Tuning a minibinder for an HMA domain

The target is a protein containing a heavy-metal-associated (HMA) domain, and the sequence shown may be only part of the full protein. The site centers on a helix bearing methionines, a phenylalanine and several charged side chains, together with neighboring loops. The binder has 64 residues and three helices.

Target sequence: MRKLVVIMTFLGLSLSGFAQDKNAKASIEVDGVCMMCKFRIEKAAVKSKGVKSANWNMETHILDLIFDERKTDLTTIKTNIAAVGHDTKDIKATIEAYESVDDCCRYRDEQIVKDHQNGKKKGGH

Starting binder: DDEYSDEEHDLIVGKHMLNFLAEFQQTDEYRSIMRSKEARKQKRVIREMEREVRRYERRMRALQ

This is the structural model for those sequences.
């Protein structure tokens, strides 16, 4: 008797409806330091089918996305970004992928990050 | 929208890459790297990016 009720309860929970947005918006943190990082990050994002827009802000480190939830999701996009060597908050690049990033853009190195934060003194912008 | 085709995807990627390159080439970062005698690796990376973007540009033209 009670086992049938439990089964019905679980089935009811799994039937919760979804609304998939063709133009879902998200803002996620992505580590990086420079315009060359911006290119790698944004390219990795837009090459995921369903991503319509990707804009990574070099100063805030926020990647703004517009994507079709029927075709892709944030986990897929974050995985693609990590595969080209850039960390998000919850999906990290492997050491091999991270080391593929040019030396000047090694965002895990505190000195490199400090140099880019001070880089406006060295080369203008 | 059932037909998020390879062609539509290529147009989105190509437009993004072209816009990025246009912005990047106007930055002091780009000018500083390209004028430096000691940034050979960075120049090579940038030239490879420029070739990749030009490849997307040609593909977009072929689709239109």
């Amino acid at each position: 008797m009670r086992k049938l009720v439990v089964i019905m309860t679980f089935l009811g929970l799994s039937l919760s409806g979804f609304a998939q947005d063709k133009n879902a918006k998200a803002s996620i943190e992505v580590d990086g330091v420079c315009m060359m990082c911006k290119f790698r990050i944004e390219k990795a994002a837009v090459k995921s089918k369903g991503v319509k827009s990707a804009n990574w802000n070099m100063e805030t480190h926020i990647l703004d996305l517009i994507f079709d939830e029927r075709k892709t999701d944030l986990t897929t996009i974050k995985t693609n970004i990590a595969a080209v060597g850039h960390d998000t908050k919850d999906i990290k690049a492997t050491i091999e992928a991270y080391e593929s990033v040019d030396d000047c853009c090694r965002y895990r190195d505190e000195q490199i990050v400090k140099d880019h934060q001070n880089g406006k003194k060295k080369g203008g912008h | 929208d059932d037909e998020y085709s390879d062609e539509e995807h290529d147009l989105i990627v190509g437009k993004h890459m072209l816009n990025f390159l246009a912005e990047f080439q106007q930055t002091d970062e780009y000018r500083s790297i390209m004028r430096s005698k000691e940034a050979r690796k960075q120049k090579r990376v940038i030239r490879e990016m420029e070739r990749e973007v030009r490849r997307y540009e040609r593909r977009m033209r072929a689709l239109q």

All structures and binding effects described here are inferred by computation, not observed in experiments. Every mutation is in the binder, and each trial builds on, and is compared with, the best design so far.

Trial 1. In binder helix 1, H9 touches target K47 and K49 and hydrogen-bonds to the K47 backbone. H16 hydrogen-bonds to target E42 and meets V46, while M17 rests on target F39 and K43. What do H9I, H16Y and M17A do together?

Prediction: The variant ranks far worse and is dropped. It cannot be placed reliably on the target, so its contacts are unknown. Removing hydrogen-bonding histidines and a long nonpolar side chain could each contribute.

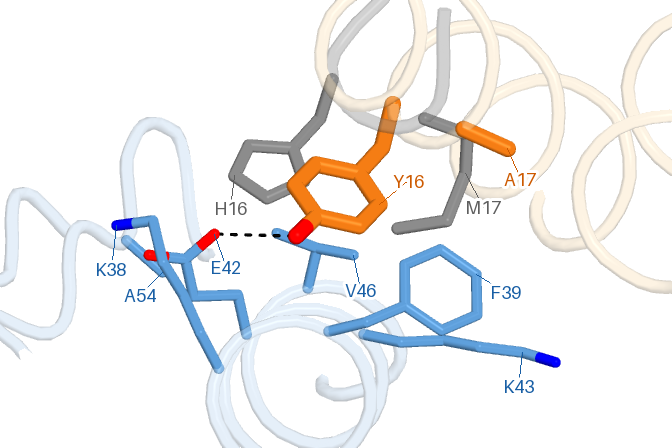
H16Y and M17A near target F39, E42, K43 and V46, with old side chains gray, new ones orange and target residues blue. Each close-up shows one of several predicted models, with close polar atoms joined by dashes; the text follows the consensus of the predictions, so the two can differ.

Trial 2. Binder H9 bonds to the target K47 backbone, V13 lies against target V46 and K47, and D28 in helix 2 has no regular partner. How does the combination H9I, V13E and D28N fare?

Prediction: It comes out far behind, and the starting design stays. E13 keeps valine's contacts and adds a salt bridge to target K47, while N28 remains free. However, I9 touches only target K49, and binder D6 loses its salt bridge to that lysine. Isoleucine's side chain cannot hydrogen-bond, which may be part of the cost.

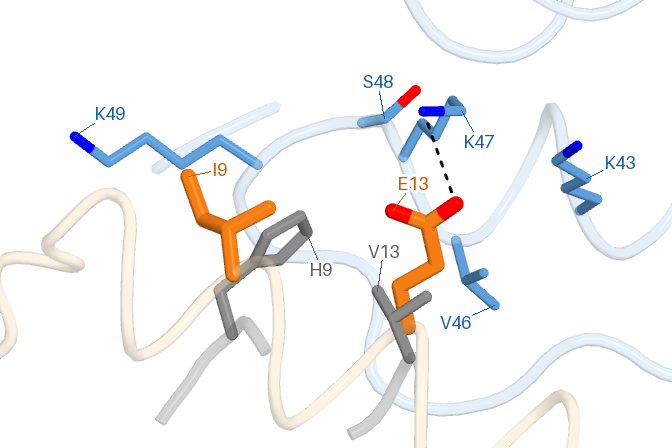
H9I and V13E beside target V46, K47 and K49.

Trial 3. Binder V45 in helix 3 touches target M36, whereas L18 in helix 1 and S32 in helix 2 make no lasting contact. What follows from L18K, S32R and V45E?

Prediction: This set is expected to enhance affinity, and all three mutations are carried forward. E45 still touches target M36 and forms a salt bridge with R40, despite the nearby negative charge of target D102. R32 reaches target G123, and K18 has no partner. Elsewhere, binder F24 meets target M36, and binder E29 and K41 gain hydrogen bonds to the backbones of M36 and S100, respectively. The salt bridge is a plausible contributor, but its effect is not isolated.

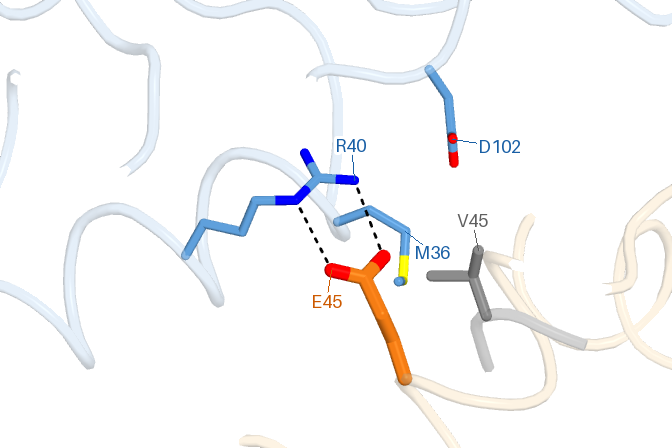
V45E with target M36, R40 and D102.

Trial 4. Binder H16 hydrogen-bonds to target E42, and E29 in helix 2 bonds to the backbone of target M35 and M36. What is the effect of H16L and E29I?

Prediction: The pair is computed to be strongly unfavorable and is discarded. L16 touches target E42 without bonding, and I29 only grazes H125. Binder F20 loses target K38 and binder I33 loses M36, although D1 gains a salt bridge to target K22. Nonpolar side chains probably cannot make up for the missing hydrogen bonds.

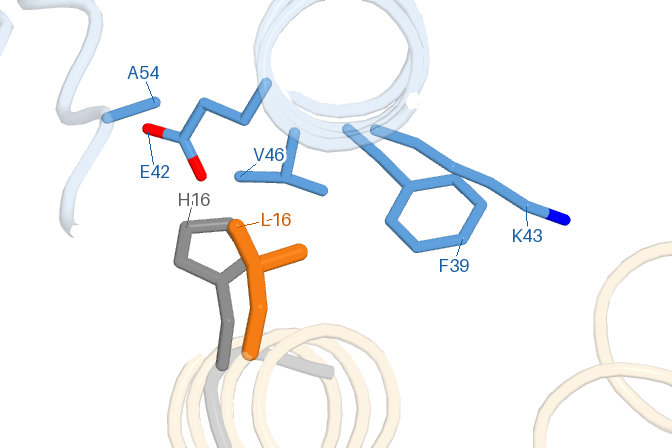
H16L near target E42 and V46.

Trial 5. In helix 1, binder I12 leans on target K52, and F24 covers target M35 and M36. Where do I12G and F24H leave the design?

Prediction: It becomes a much poorer predicted binder, with no dependable binding arrangement, and neither mutation is kept. Glycine removes a side chain and tends to destabilize helices, while histidine is a more polar partner for methionines. Either could be responsible.

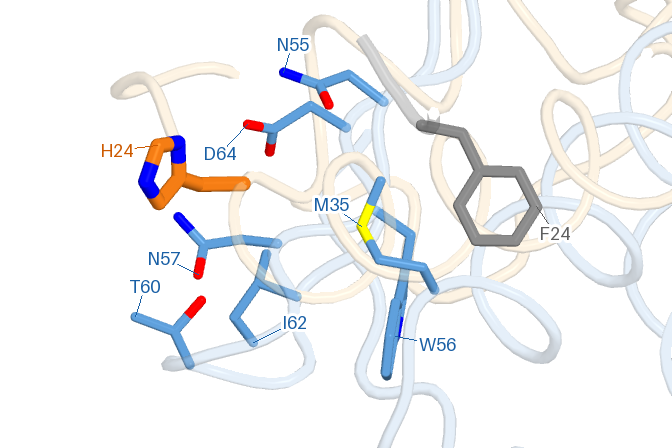
F24H, with the variant overlaid on the earlier design's pose, and target M35, N55, W56 and N57.

Trial 6. Along helix 3, binder Q42 hydrogen-bonds to target D102, E45 pairs with target R40, and M49 contacts target F39. How do Q42R, E45Q and M49H compare with that arrangement?

Prediction: They rank far worse and are set aside. R42 forms a salt bridge with target D102 and touches C104, but Q45 retains only the M36 contact, and binder I33 loses M36. H49 still meets target F39. Losing the R40 pairing, or placing a polar ring against phenylalanine, may outweigh the new bridge.

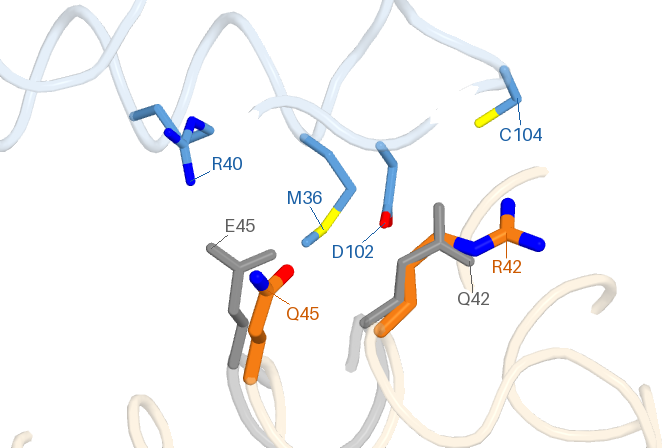
Q42R and E45Q with target M36, R40, D102 and C104.

Trial 7. Binder Y4, in the opening loop, contacts target K49, G50, K52 and K71, with hydrogen bonds to V51 and K71. H16 bonds to target E42, and I46 in helix 3 touches target M36. What happens with Y4L, H16D and I46D?

Prediction: They are expected to reduce affinity sharply and are not retained. No trustworthy bound position emerges. D16 might repel target E42, D46 would put a charge against methionine, and L4 lacks tyrosine's hydroxyl, but these possibilities cannot be separated.

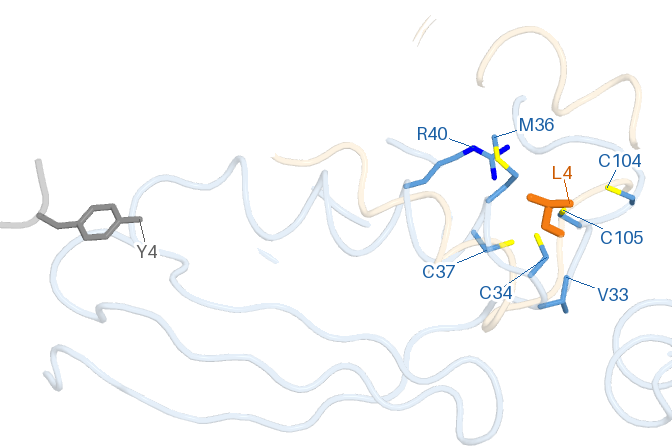
Y4L, with the variant superimposed on the earlier design's pose, and target C34, M36, R40 and C104.

Trial 8. Binder F20 in helix 1 nestles among target M35, K38 and F39. What does adding a hydroxyl through F20Y do?

Prediction: The design comes out behind, so phenylalanine stays. Y20 keeps the same neighbors and adds a hydrogen bond to the target M35 backbone, while binder M49 gains contact with M36. These contacts do not explain the result, though stripping water from the hydroxyl may cost more than the bond returns.

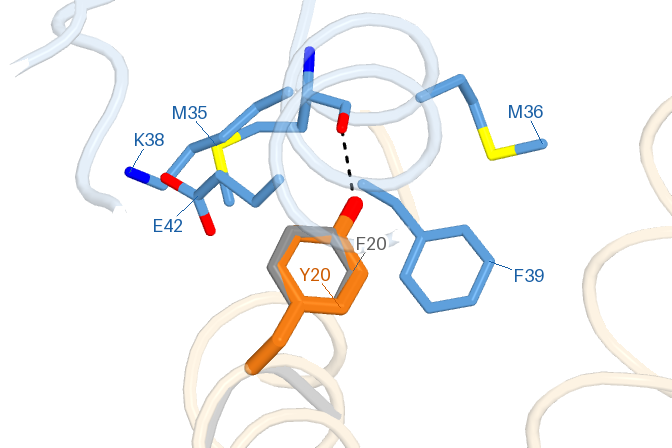
F20Y among target M35, K38 and F39.

Trial 9. Binder E23 in helix 1 just brushes target M35, and I46 sits against target M36. How do E23W and I46L affect the design?

Prediction: The result is a poorer predicted binder and is dropped. W23 lies against target M35 and K38, and L46 keeps M36. Yet binder F20 loses its M35 contact, and binder E29 and H9 lose their bonds to the M35 and V46 backbones, respectively. The bulky tryptophan may displace established interactions.

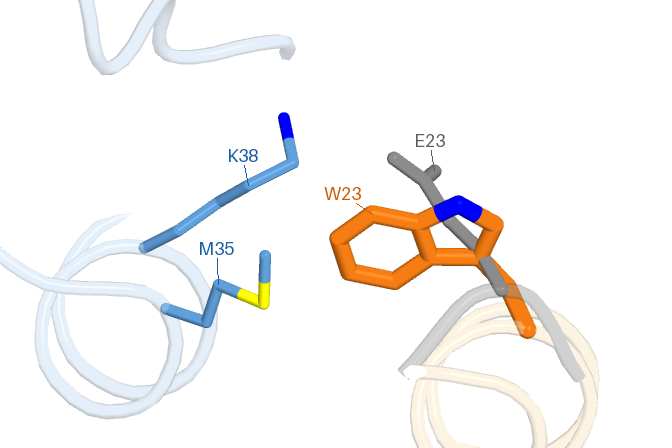
E23W beside target M35 and K38.

Trial 10. Binder E52 in helix 3 forms a salt bridge with target K43. What is expected from E52W alone?

Prediction: The mutation is computed to be favorable and joins the best design so far. W52 itself has no persistent target partner. Instead, binder E48 takes over the bridge to K43 and binder E45 gains contact with target F39, while I46 loses target M36. The benefit seems indirect: removing one of several nearby glutamates may let the others engage the target better.

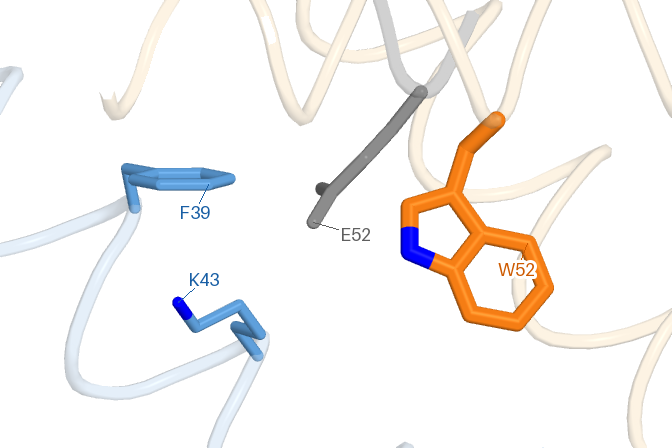
E52W with target F39 and K43.

Trial 11. Binder R32 skims G124 and H125 at the end of the target chain. Does R32V matter?

Prediction: The variant ranks about the same, and R32 stays. V32 makes only a glancing contact with target G124, suggesting that this peripheral position contributes little.

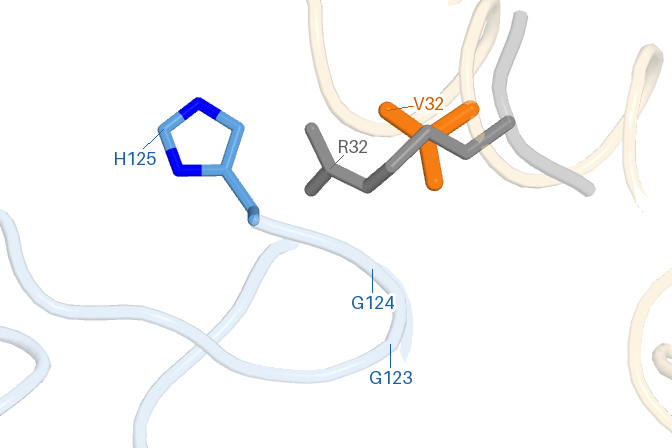
R32V near target G123, G124 and H125.

Trial 12. Binder I12 touches target K52, F20 meets target M35, K38 and F39, and I33 in helix 2 contacts target M36. What comes of the nonpolar exchanges I12L, F20I and I33V?

Prediction: The design comes out far behind and is discarded. L12 keeps K52, but I20 touches only target F39 and E42, and V33 loses M36. Binder E29 gives up part of its hold on the methionines. Binder H9 and H16 gain bonds to the target backbone, though H9 no longer rests on K47. Poorer coverage of M35 and M36 is a likely cause, suggesting that size and shape matter alongside hydrophobicity.

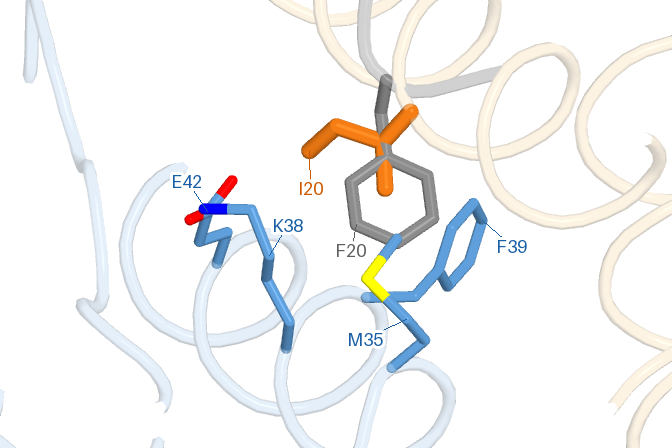
F20I with target M35, K38, F39 and E42.

Trial 13. Neither binder E7 in helix 1 nor W52 consistently touches the target. How do E7L and W52Y fare?

Prediction: Together they rank better, and both are carried forward. Y52 hydrogen-bonds to target K47, while L7 stays out of contact. Tyrosine's hydroxyl suits a lysine partner and may explain the gain, although leucine could also help by favoring a helix.

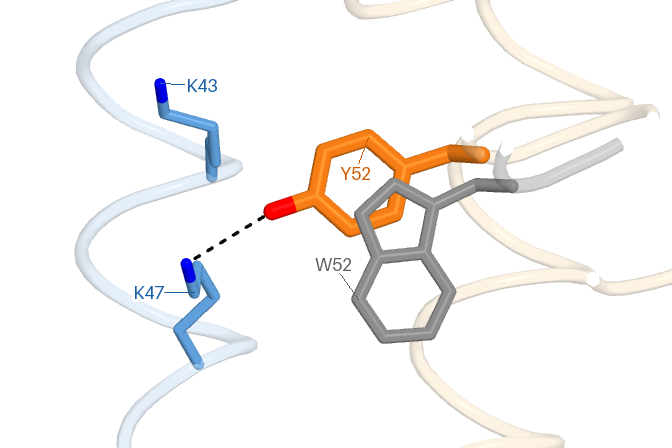
W52Y beside target K43 and K47.

Trial 14. Binder D10 in helix 1 has no regular target partner. What does lengthening it through D10E do?

Prediction: Affinity is expected to be essentially unchanged, and D10 remains. E10 also fails to engage the target, and the conserved charge probably leaves its surroundings much the same.

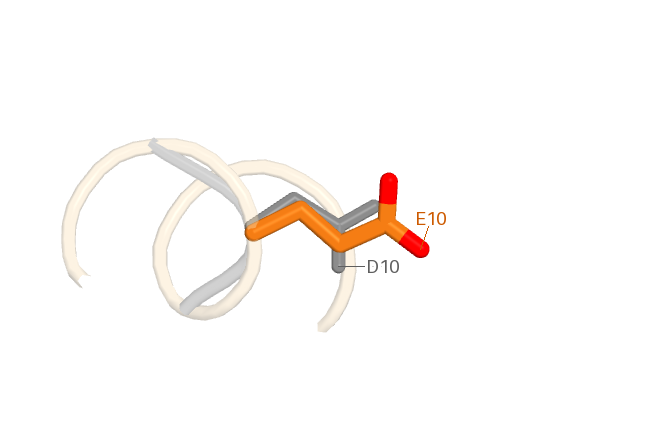
D10E, with no target residue close enough to draw.

Trial 15. Binder D2 grazes target R70 and K71. Y4 has no lasting target contact in the best design so far, nor does E38. What do the loop mutations D2E, Y4D and E38K produce?

Prediction: The variant comes out roughly level and is not adopted. None of the new side chains settles against the target, which may be why even the charge changes are tolerated.

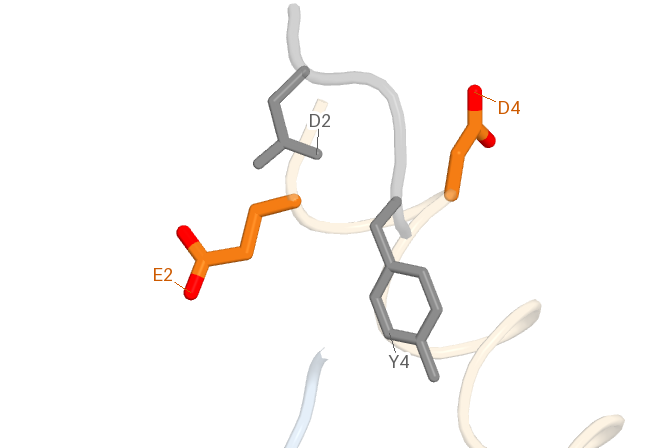
Y4D and D2E, with the old binder overlaid on the new pose and no target residue near enough to draw.

Trial 16. Binder D6 in helix 1 forms a salt bridge with target K49, R32 lightly touches target K121, and Y4 is unengaged. What is the effect of Y4D, D6E and R32A?

Prediction: The set is computed to be about neutral and is left out. None of the replacements holds a target contact, so the K49 bridge is gone. It appears dispensable here, as salt bridges exposed to water often are.

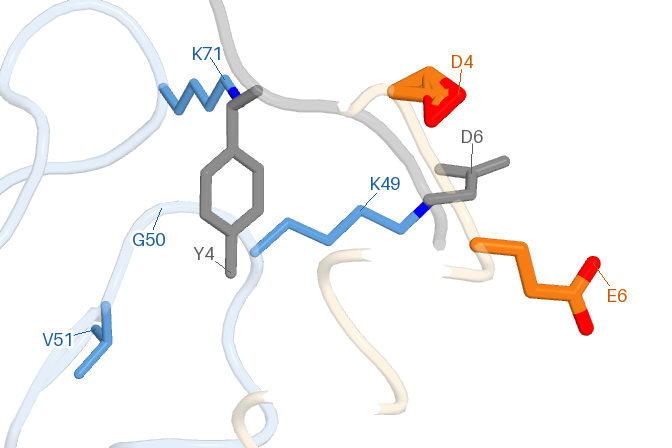
D6E and Y4D with target K49, G50, V51 and K71.

Trial 17. Binder D2 makes marginal contact with target R70 and K71. How does D2E fare by itself?

Prediction: The ranking hardly moves, so D2 stays. E2 finds no stable partner. Binder R32 gains a hydrogen bond to the target H125 backbone, apparently of little value.

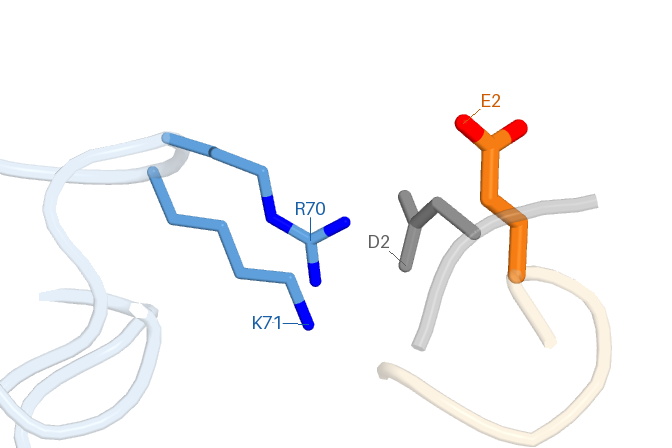
D2E near target R70 and K71.

Trial 18. Binder F24 covers target M35 and M36, K41 in helix 3 bonds to the target S100 backbone, and R31 in helix 2 has no target partner. What follows from F24V, R31Q and K41L?

Prediction: They are expected to reduce affinity and are dropped. V24 reaches only M35, L41 touches target D102 in place of bonding to S100, and Q31 remains free. Binder T27 loses target M35, while binder E29 and Q42 lose their bonds to M36 and D102, respectively. These losses probably outweigh new contacts from binder F20 to target E42 and binder I46 to M36.

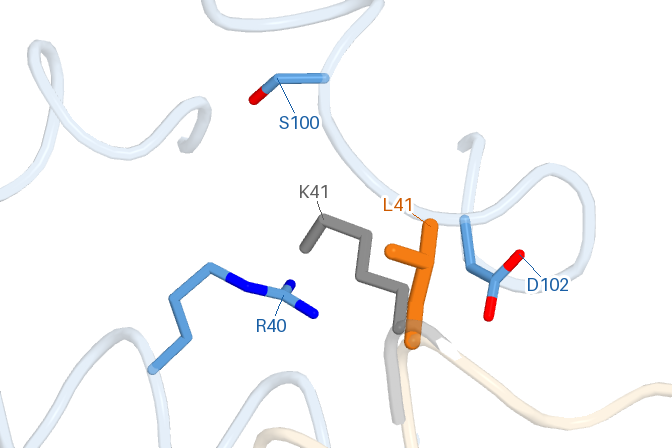
K41L with target R40, S100 and D102.

The best design overall comes from trial 13. It carries E7L, L18K, S32R, V45E and E52Y relative to the start, ranks far better than that design, and has a confidently predicted interface.

Final binder: DDEYSDLEHDLIVGKHMKNFLAEFQQTDEYRRIMRSKEARKQKREIREMERYVRRYERRMRALQ

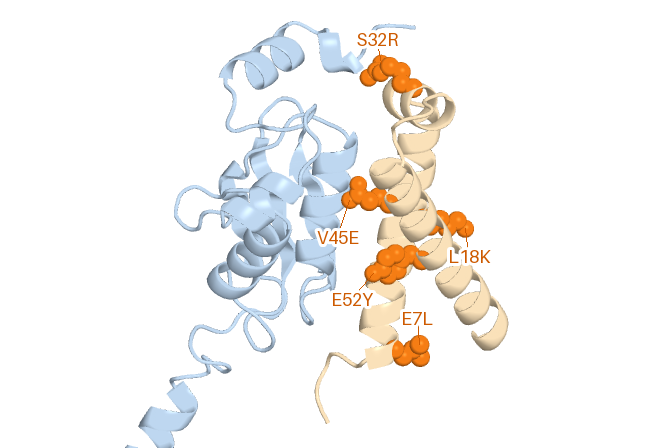
The whole final complex, with the target pale blue, the binder pale orange and side chains that differ from the start as orange spheres.

The predictions favor a binder that covers target M35, M36 and F39 with substantial nonpolar side chains: M17, F20, F24, I33 and M49. The clearest evidence is for phenylalanine at binder position 20, where even tyrosine ranks worse. Support for the others comes from their contacts and from combined mutations.

Around this patch, the favored designs keep hydrogen-bonding groups: binder H9 for the target V46 and K47 backbone, H16 for target E42, E29 for the methionine backbones, and K41 and Q42 for target S100 and D102. Binder glutamates 45 and 48 pair with target R40 and K43. Position 52 does better in the predictions with an uncharged aromatic residue than with glutamate, and tyrosine there reaches target K47.

In the later designs, binder positions 2, 4, 6, 10, 32 and 38 tolerate the replacements tried. The predictions argue against shrinking the central nonpolar residues or making them polar, crowding them with bulky neighbors, and exchanging the surrounding hydrogen-bonding side chains for nonpolar ones.